Antibody variants against a rhodanese-related sulfurtransferase

The target is a rhodanese-related sulfurtransferase from Bacteroidota.

Target sequence: MEVIKWLENWYQLHCDGDWEHSYGVKIETIDNPGWNVKIHLADTSLENLHVEYSLLEISETDWYGYSIKNGMFNAAGDPTKLLFLIDLFKGIVEENK

Starting antibody Fv, numbered sequentially along each chain: VH: QVQLVQSGAEVKKPGASVKVSCKAFGYTFLFYDIHWVRQAPGQGLEWVGWINPFAGKTNYAQKFQGRVTMTRDTSISTAYMELSRLRSDDTAVYYCARNRIPPTENRTLAYWGQGTMVTVSS VL: DIQMTQSPSSVSASVGDRVTIACRASQSISSVLNWYQQRPGKAPQLLIYAASNLRSGVPSRFSGSGSGTDFTLTINSLQPEDFATYYCQQGYSESLTFGGGTKLEIK

Structure prediction before any mutation:
């Protein structure tokens, strides 16, 4: 619950009358099954961060991975990982202020 | 607010084992690798290995293969390093350290524990 | 393993001096080189990551440069608190390695 409110605040902070018309946050289910979280980083402090994709997998039902490329945070995880992926993004934002 | 707190000093005899703990505070333990780095008296820094807390995957420096085991207990946000068949030249301060950002090819040690002195003497 | 060679092993300098410390990798590590400061009896502290990025809170008199195999740390106006040992470390490989260290002493 707290991490969702953090994401709301992060999004609100980046709504400047321009950014939100081209960029944003997408959260959707994927056919793995699982979650995908995509967050545009253009005009943010993370815009130029580059992280190659890495999969961290305990089992077919317990996994996640992410990348940061071309101004996009792109993370995926199993069906239990939605808040986990958002918390991952929060951690990265807080380390790169 | 990020803090790594290590267990206290140890005195061991040659041939024994030592297990050092590193308790993490102020961040989500599962997201960041824990590295172990040692420093013998008057010497430089030597990387021992890392553990990924999420999957339990480890990577050890070749020098320590077969003698070091890194584990973690995610329920108490604690990483462990056990070094076996101790020799006098294992006498060192052992540090735990956390990566700056979640697992990546760009490994940077942003937060360090206070160090644990391990003395191996006959 | 990627070998990291640091030079000099020690340097004596005065407050206000400019000091440069070199670090050479045995193979290209791109820009994945970090610099640490260690004061006596203390754990190392990260100064610079990815060759040239100053960690938040580190004074601007510190700077880093280089890519590939050759890297430098520069302190532009040495202060009393800068007398410490400095280490480079490559983070390019899954198996990290440190340079041998450079002890910076007051002249």
């Amino acid at each position: 619950m707290e991490v969702i409110k953090w994401l709301e605040n992060w999004y609100q902070l980046h709504c400047d009358g321009d950014w939100e018309h081209s960029y944003g946050v997408k959260i959707e289910t994927i056919d793995n099954p699982g979650w995908n979280v995509k967050i545009h980083l253009a005009d943010t402090s993370l815009e130029n961060l580059h992280v190659e994709y890495s999969l961290l997998e305990i089992s077919e039902t317990d996994w996640y991975g992410y990348s940061i490329k071309n101004g996009m945070f792109n993370a995926a995880g199993d069906p239990t990982k939605l808040l986990f992926l958002i918390d991952l993004f929060k951690g990265i934002v807080e380390e790169n202020k | 607010q990020v803090q790594l707190v290590q267990s206290g000093a140890e005195v061991k005899k040659p041939g024994a084992s030592v297990k050092v703990s590193c308790k993490a505070f102020g961040y989500t333990f599962l997201f960041y690798d824990i590295h172990w780095v040692r420093q013998a008296p008057g010497q430089g820094l030597e990387w021992v290995g890392w553990i990924n807390p999420f999957a339990g995957k480890t990577n050890y420096a070749q020098k320590f293969q077969g003698r070091v085991t890194m584990t973690r207990d995610t329920s108490i946000s604690t990483a462990y390093m056990e070094l076996s068949r101790l020799r006098s030249d294992d006498t060192a301060v052992y540090y735990c350290a956390r990566n700056r950002i979640p697992p990546t090819e760009n490994r940077t040690l942003a937060y360090w524990g206070q160090g644990t002195m391990v003395t191996v003497s006959s | 393993d990627i070998q990291m060679t640091q030079s000099p092993s020690s340097v004596s300098a005065s407050v206000g001096d400019r000091v440069t410390i070199a670090c050479r990798a045995s193979q290209s590590i791109s820009s994945v080189l970090n610099w640490y400061q260690q004061r006596p009896g203390k754990a190392p502290q990260l100064l610079i990551y990815a060759a040239s990025n100053l960690r938040s809170g580190v004074p601007s008199r510190f700077s880093g440069s280089g890519s590939g195999t050759d890297f430098t740390l520069t302190i532009n106006s040495l202060q009393p608190e800068d007398f410490a040992t400095y280490y480079c470390q490559q983070g390019y490989s899954e198996s990290l390695t440190f340079g041998g260290g450079t002890k910076l002493e007051i002249k």

All structures and binding effects here are computed predictions that only experiments could confirm.

The first variant, VH F31E in CDR-H1, comes out far behind the starting design in the prediction. VH Phe31 rests against Phe84, Asp87 and Leu88 on a target helix. The glutamate version cannot be placed reliably, but a negative charge probably fits poorly beside Asp87 and its hydrophobic neighbors.

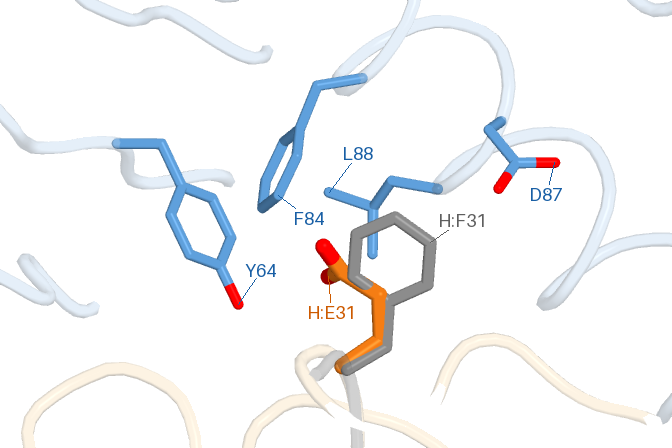
VH F31E overlaid on the earlier pose, with the old side chain gray, the new one orange, and target Tyr64, Phe84, Asp87 and Leu88 blue. These views use one predicted model apiece and draw its polar contacts as dashes; the text goes by what most predictions agree on, which may be fewer bonds.

VH N52Y, in CDR-H2, underperforms in silico. The asparagine only grazes target Leu56. A tyrosine may be too bulky here, though the modelled complex is too uncertain to tell. The starting design remains the parent.

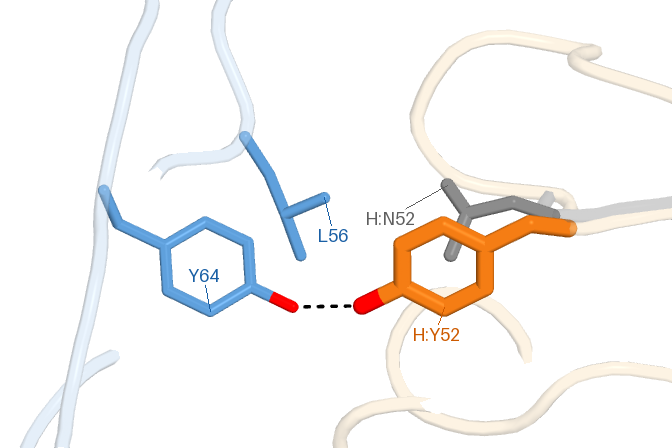
VH N52Y with target Leu56 and Tyr64.

In CDR-H3, VH T104S is predicted to strengthen binding. Threonine makes only glancing contact with target Val51, whereas serine settles against it, perhaps because losing a methyl group lets the loop sit closer. Elsewhere, VH Tyr32 gains a hydrogen bond to the backbone of target Gly91. This variant becomes the parent.

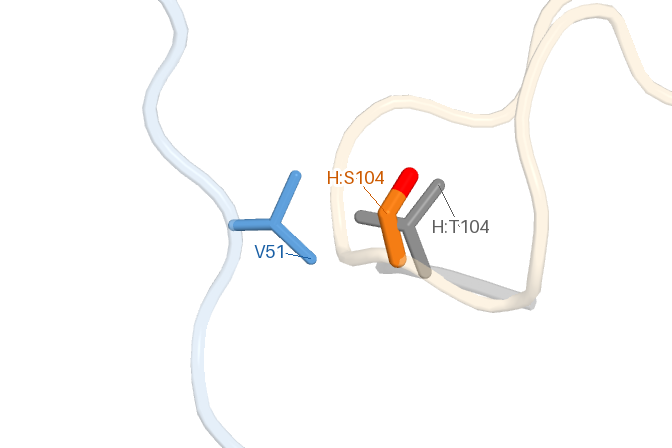
VH T104S with target Val51.

With VH P102V and S104R together, predicted binding is much weaker. In the parent, VH Pro102 nestles against target Tyr66, Leu88 and Ile92, and its backbone hydrogen-bonds to Tyr66. Valine may loosen a loop that proline holds in shape, and arginine may crowd target Val51 where serine fits. Without a trustworthy structure or separate variants, either could be responsible.

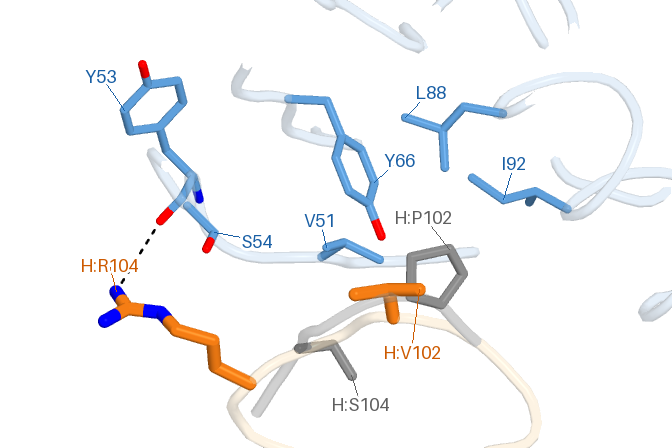
VH P102V and S104R with target Val51, Tyr66, Leu88 and Ile92.

Pairing VH P102Y with VL S56E underperforms badly in silico. VH Tyr102 lies against target Leu49 and Asn96, giving up the proline's contacts and its bond to target Tyr66, which suggests that the larger ring does not fit the original site. VH Tyr111 loses its hold on target Glu95, VH Tyr32 switches from target Gly91 to Glu95, and VH Ile101 picks up target Ile92. In CDR-L2, the VL substitution loses only a faint contact with target Lys97, so the VH change is the likelier cause.

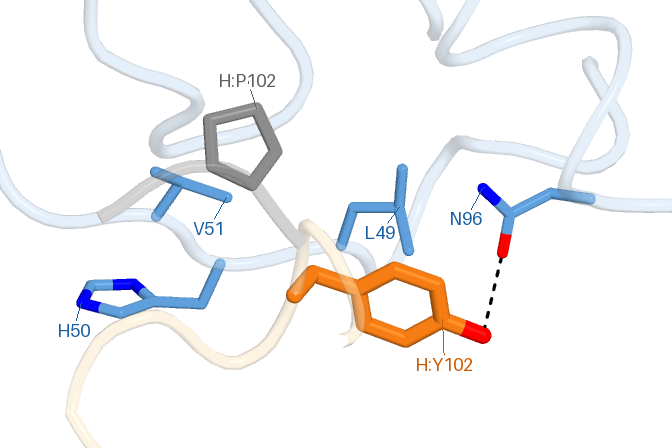
VH P102Y, with the old binder overlaid on the new pose, beside target Leu49, His50, Val51 and Asn96.

VH Y32N combined with VH F54P is predicted to weaken binding greatly. The parent's VH Tyr32 bonds to the backbone of target Gly91, while VH Phe54 fills a broad patch formed by target Leu56, Ile58, Asp62, Trp63, Tyr64, Lys81 and Phe84. The variant's placement is uncertain, but asparagine may be too short to keep the bond, and proline would cover little of that patch.

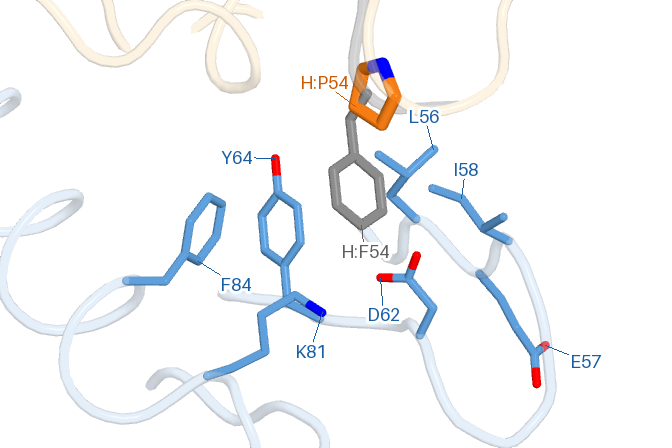
VH F54P with target Leu56, Ile58, Asp62, Tyr64, Lys81 and Phe84.

VH F31Y comes out far behind the parent in the prediction. The ring keeps its contacts with target Phe84, Asp87 and Leu88, and the tyrosine adds hydrogen bonds to Asp87 and the Phe84 backbone. VH Pro103 also closes on target Leu56, while VH Tyr32 loses its bond to target Gly91. These contacts do not explain so large a drop. One possibility is that stripping water from the hydroxyl costs more than the new bonds repay.

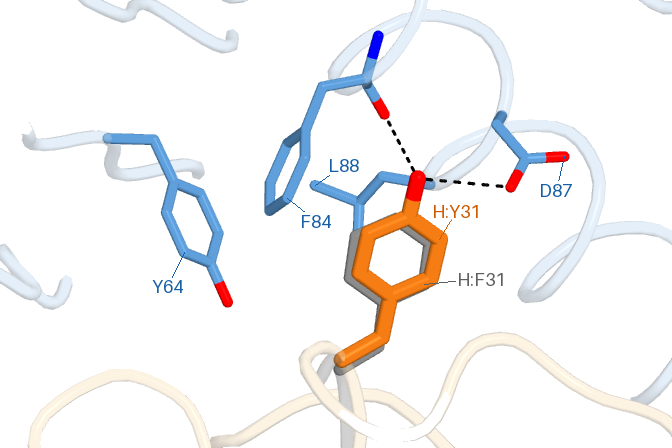
VH F31Y with target Tyr64, Phe84, Asp87 and Leu88.

VH R100Y, in CDR-H3, leaves predicted binding about the same. Tyrosine hydrogen-bonds to target Asn96 as arginine does, so the positive charge seems dispensable. VH Pro103 gains closer contact with target Leu56, and the bond from VH Tyr32 to target Gly91 disappears. The parent is kept.

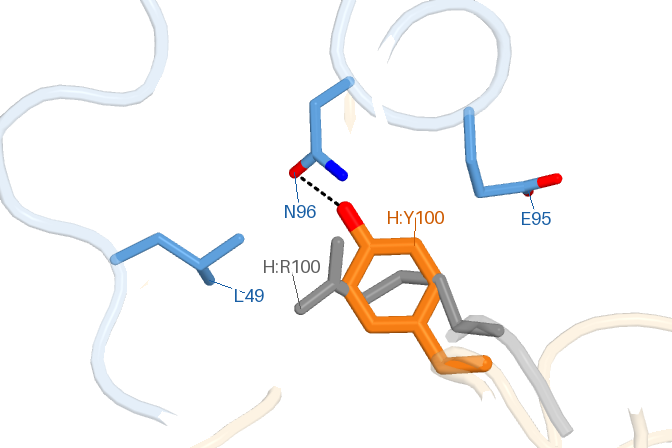
VH R100Y with target Leu49, Glu95 and Asn96.

The variant carrying VH A55F and P102M underperforms by a wide margin in silico. VH Ala55, in CDR-H2, only skims target Glu57 and Ile58, and there may be no room for a ring. Methionine is hydrophobic but lacks the compact rigidity of proline beside target Tyr66, Leu88 and Ile92. No dependable structure emerges to support either explanation.

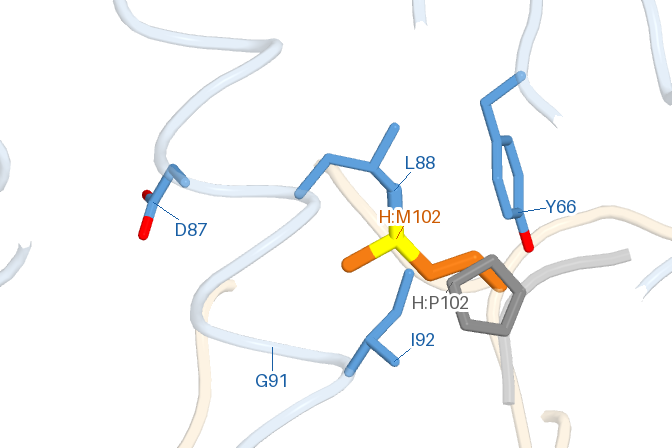
VH P102M with target Tyr66, Asp87, Leu88, Gly91 and Ile92.

Predicted binding is far weaker with VH F54A alone. Alanine removes the ring that spans the patch around target Leu56, Ile58, Tyr64 and Phe84. Although the new arrangement is unresolved, this single substitution shows that the position matters in its own right, probably because the ring buries so much hydrophobic surface.

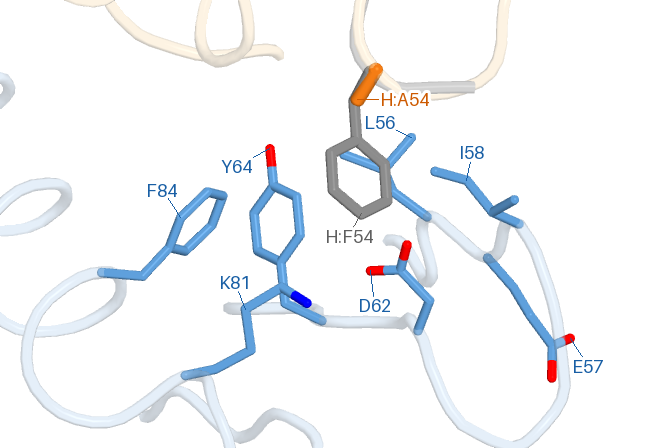
VH F54A overlaid on the earlier pose, with target Leu56, Ile58, Tyr64, Lys81 and Phe84.

VH Y111R, at the end of CDR-H3, is predicted to weaken binding sharply. The tyrosine both leans on target Glu95 and hydrogen-bonds to it. Arginine might seem a natural partner for glutamate, but VH Arg98 already forms a salt bridge there. The variant has no reliable placement, so it is only an inference that the ring's fit matters more than another charge.

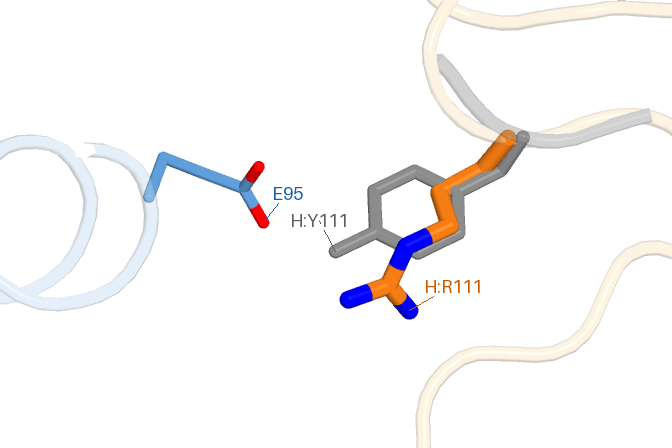
VH Y111R overlaid on the earlier pose, with target Glu95.

Together, VH N99Q and P103S in CDR-H3 come out ahead in the prediction. Neither asparagine nor glutamine at VH position 99 contacts the target consistently. VH Pro103 brushes target Val51, Leu56 and Tyr66, and serine retains only the light contacts with Val51 and Tyr66. VH Tyr32 loses its bond to target Gly91, and VH Ser104 eases away from target Val51. The contacts do not account for the gain, which may reflect a change in loop shape from either substitution. Both carry forward in the new parent.

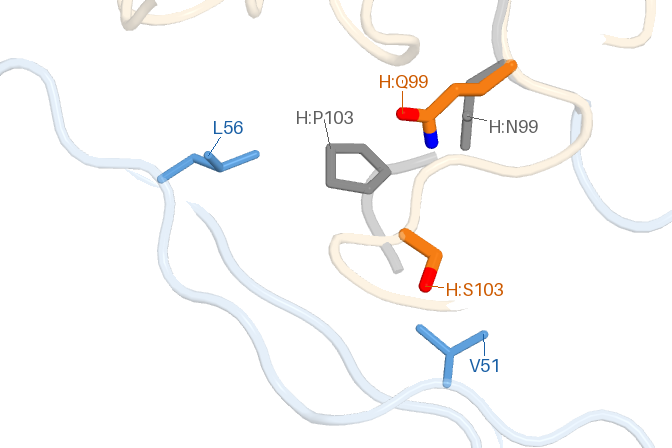
VH N99Q and P103S with target Val51 and Leu56.

Adding VH I101F and S103M makes predicted binding much weaker. In the parent, VH Ile101 lightly touches target Leu49, Val51 and Asn96, and VH Ser103 is similarly placed by target Val51 and Tyr66. Light contact need not mean spare room, and the larger side chains may crowd the loop, although their positions cannot be established.

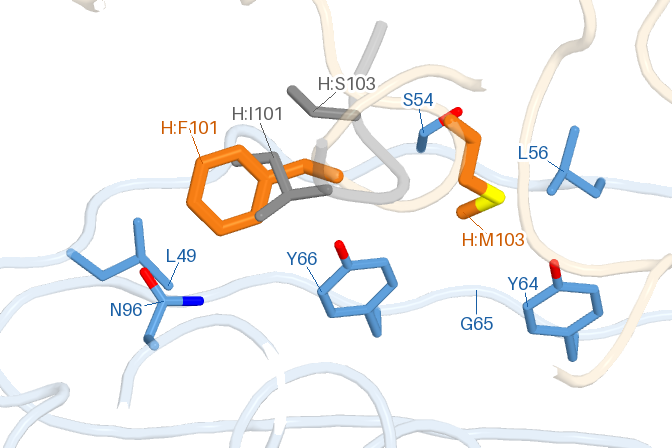
VH I101F and S103M overlaid on the earlier pose, with target Leu49, Leu56, Tyr64, Tyr66 and Asn96.

VH I101F with VH P102M falls far behind in the prediction. This pair enlarges the side chain near target Leu49 and removes the proline beside target Tyr66, leaving no convincing model of the complex. Every variant that replaces VH Pro102 has fared much worse, which points to a role for proline, though each also carries a second substitution.

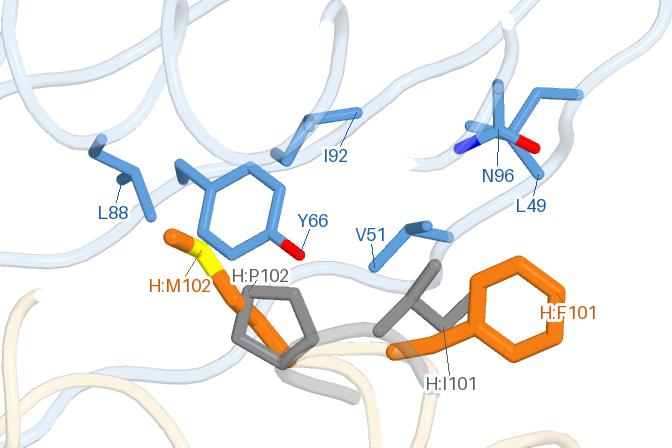
VH I101F and P102M overlaid on the earlier pose, with target Leu49, Val51, Tyr66, Leu88, Ile92 and Asn96.

VH R100Y, now made alongside VH Gln99 and Ser103, outperforms the parent in silico. Tyrosine keeps the hydrogen bond to target Asn96 but gives up arginine's contact with target Glu95. Next door, VH Ile101 gains a hydrophobic contact with target Leu46, while VH Thr28 loses its bond to target Asp87 and VH Glu105 its contact with target Glu52. Since the same substitution was neutral earlier, its benefit appears to depend on the surrounding loop. It is kept.

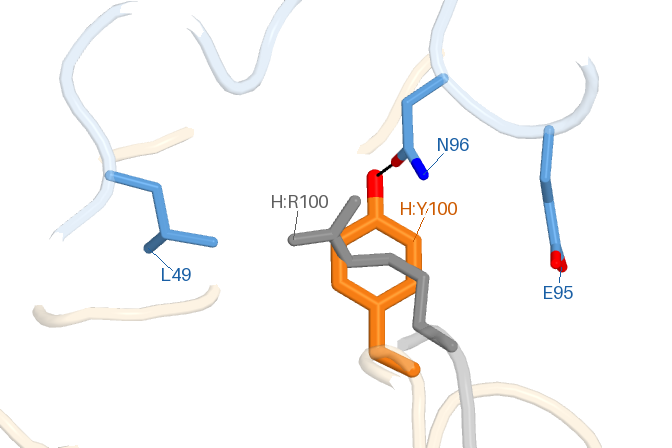
VH R100Y with target Leu49, Glu95 and Asn96.

The best design overall therefore carries VH N99Q, R100Y, P103S and T104S, with VL unchanged. Its predicted binding is far stronger than that of the starting design, and its interface is modelled with confidence.

Final sequence: VH: QVQLVQSGAEVKKPGASVKVSCKAFGYTFLFYDIHWVRQAPGQGLEWVGWINPFAGKTNYAQKFQGRVTMTRDTSISTAYMELSRLRSDDTAVYYCARQYIPSSENRTLAYWGQGTMVTVSS VL: DIQMTQSPSSVSASVGDRVTIACRASQSISSVLNWYQQRPGKAPQLLIYAASNLRSGVPSRFSGSGSGTDFTLTINSLQPEDFATYYCQQGYSESLTFGGGTKLEIK

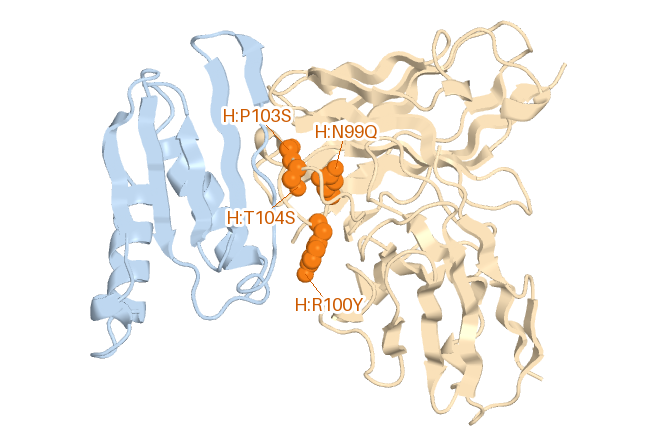
The whole final complex, with the target pale blue, the binder pale orange and the side chains that differ from the start shown as orange spheres.

Against this target, the predictions favor phenylalanine at VH position 31, lying on the target helix at Phe84, Asp87 and Leu88, and at VH position 54, covering the patch around target Leu56, Ile58 and Tyr64. In CDR-H3, they appear to favor a compact proline at VH position 102 against target Tyr66, Leu88 and Ile92, with VH Ile101 meeting target Leu46 and Leu49. The polar side of the interface centers on target Glu95, which takes a salt bridge from VH Arg98 and hydrogen bonds from VH Tyr32 and Tyr111. Beside it, target Asn96 takes a hydrogen bond from VH position 100, where tyrosine is preferred once VH Gln99 and Ser103 are present.

The predictions disfavor a negative charge or an added hydroxyl at VH position 31, loss of the ring at VH position 54, tyrosine at VH position 52 and arginine at VH position 111. Paired substitutions that add bulk at VH position 55 or along VH positions 101 to 104 also fare poorly. The favored designs keep the hydrophobic anchors and adjust CDR-H3 around them, with small serines at VH positions 103 and 104.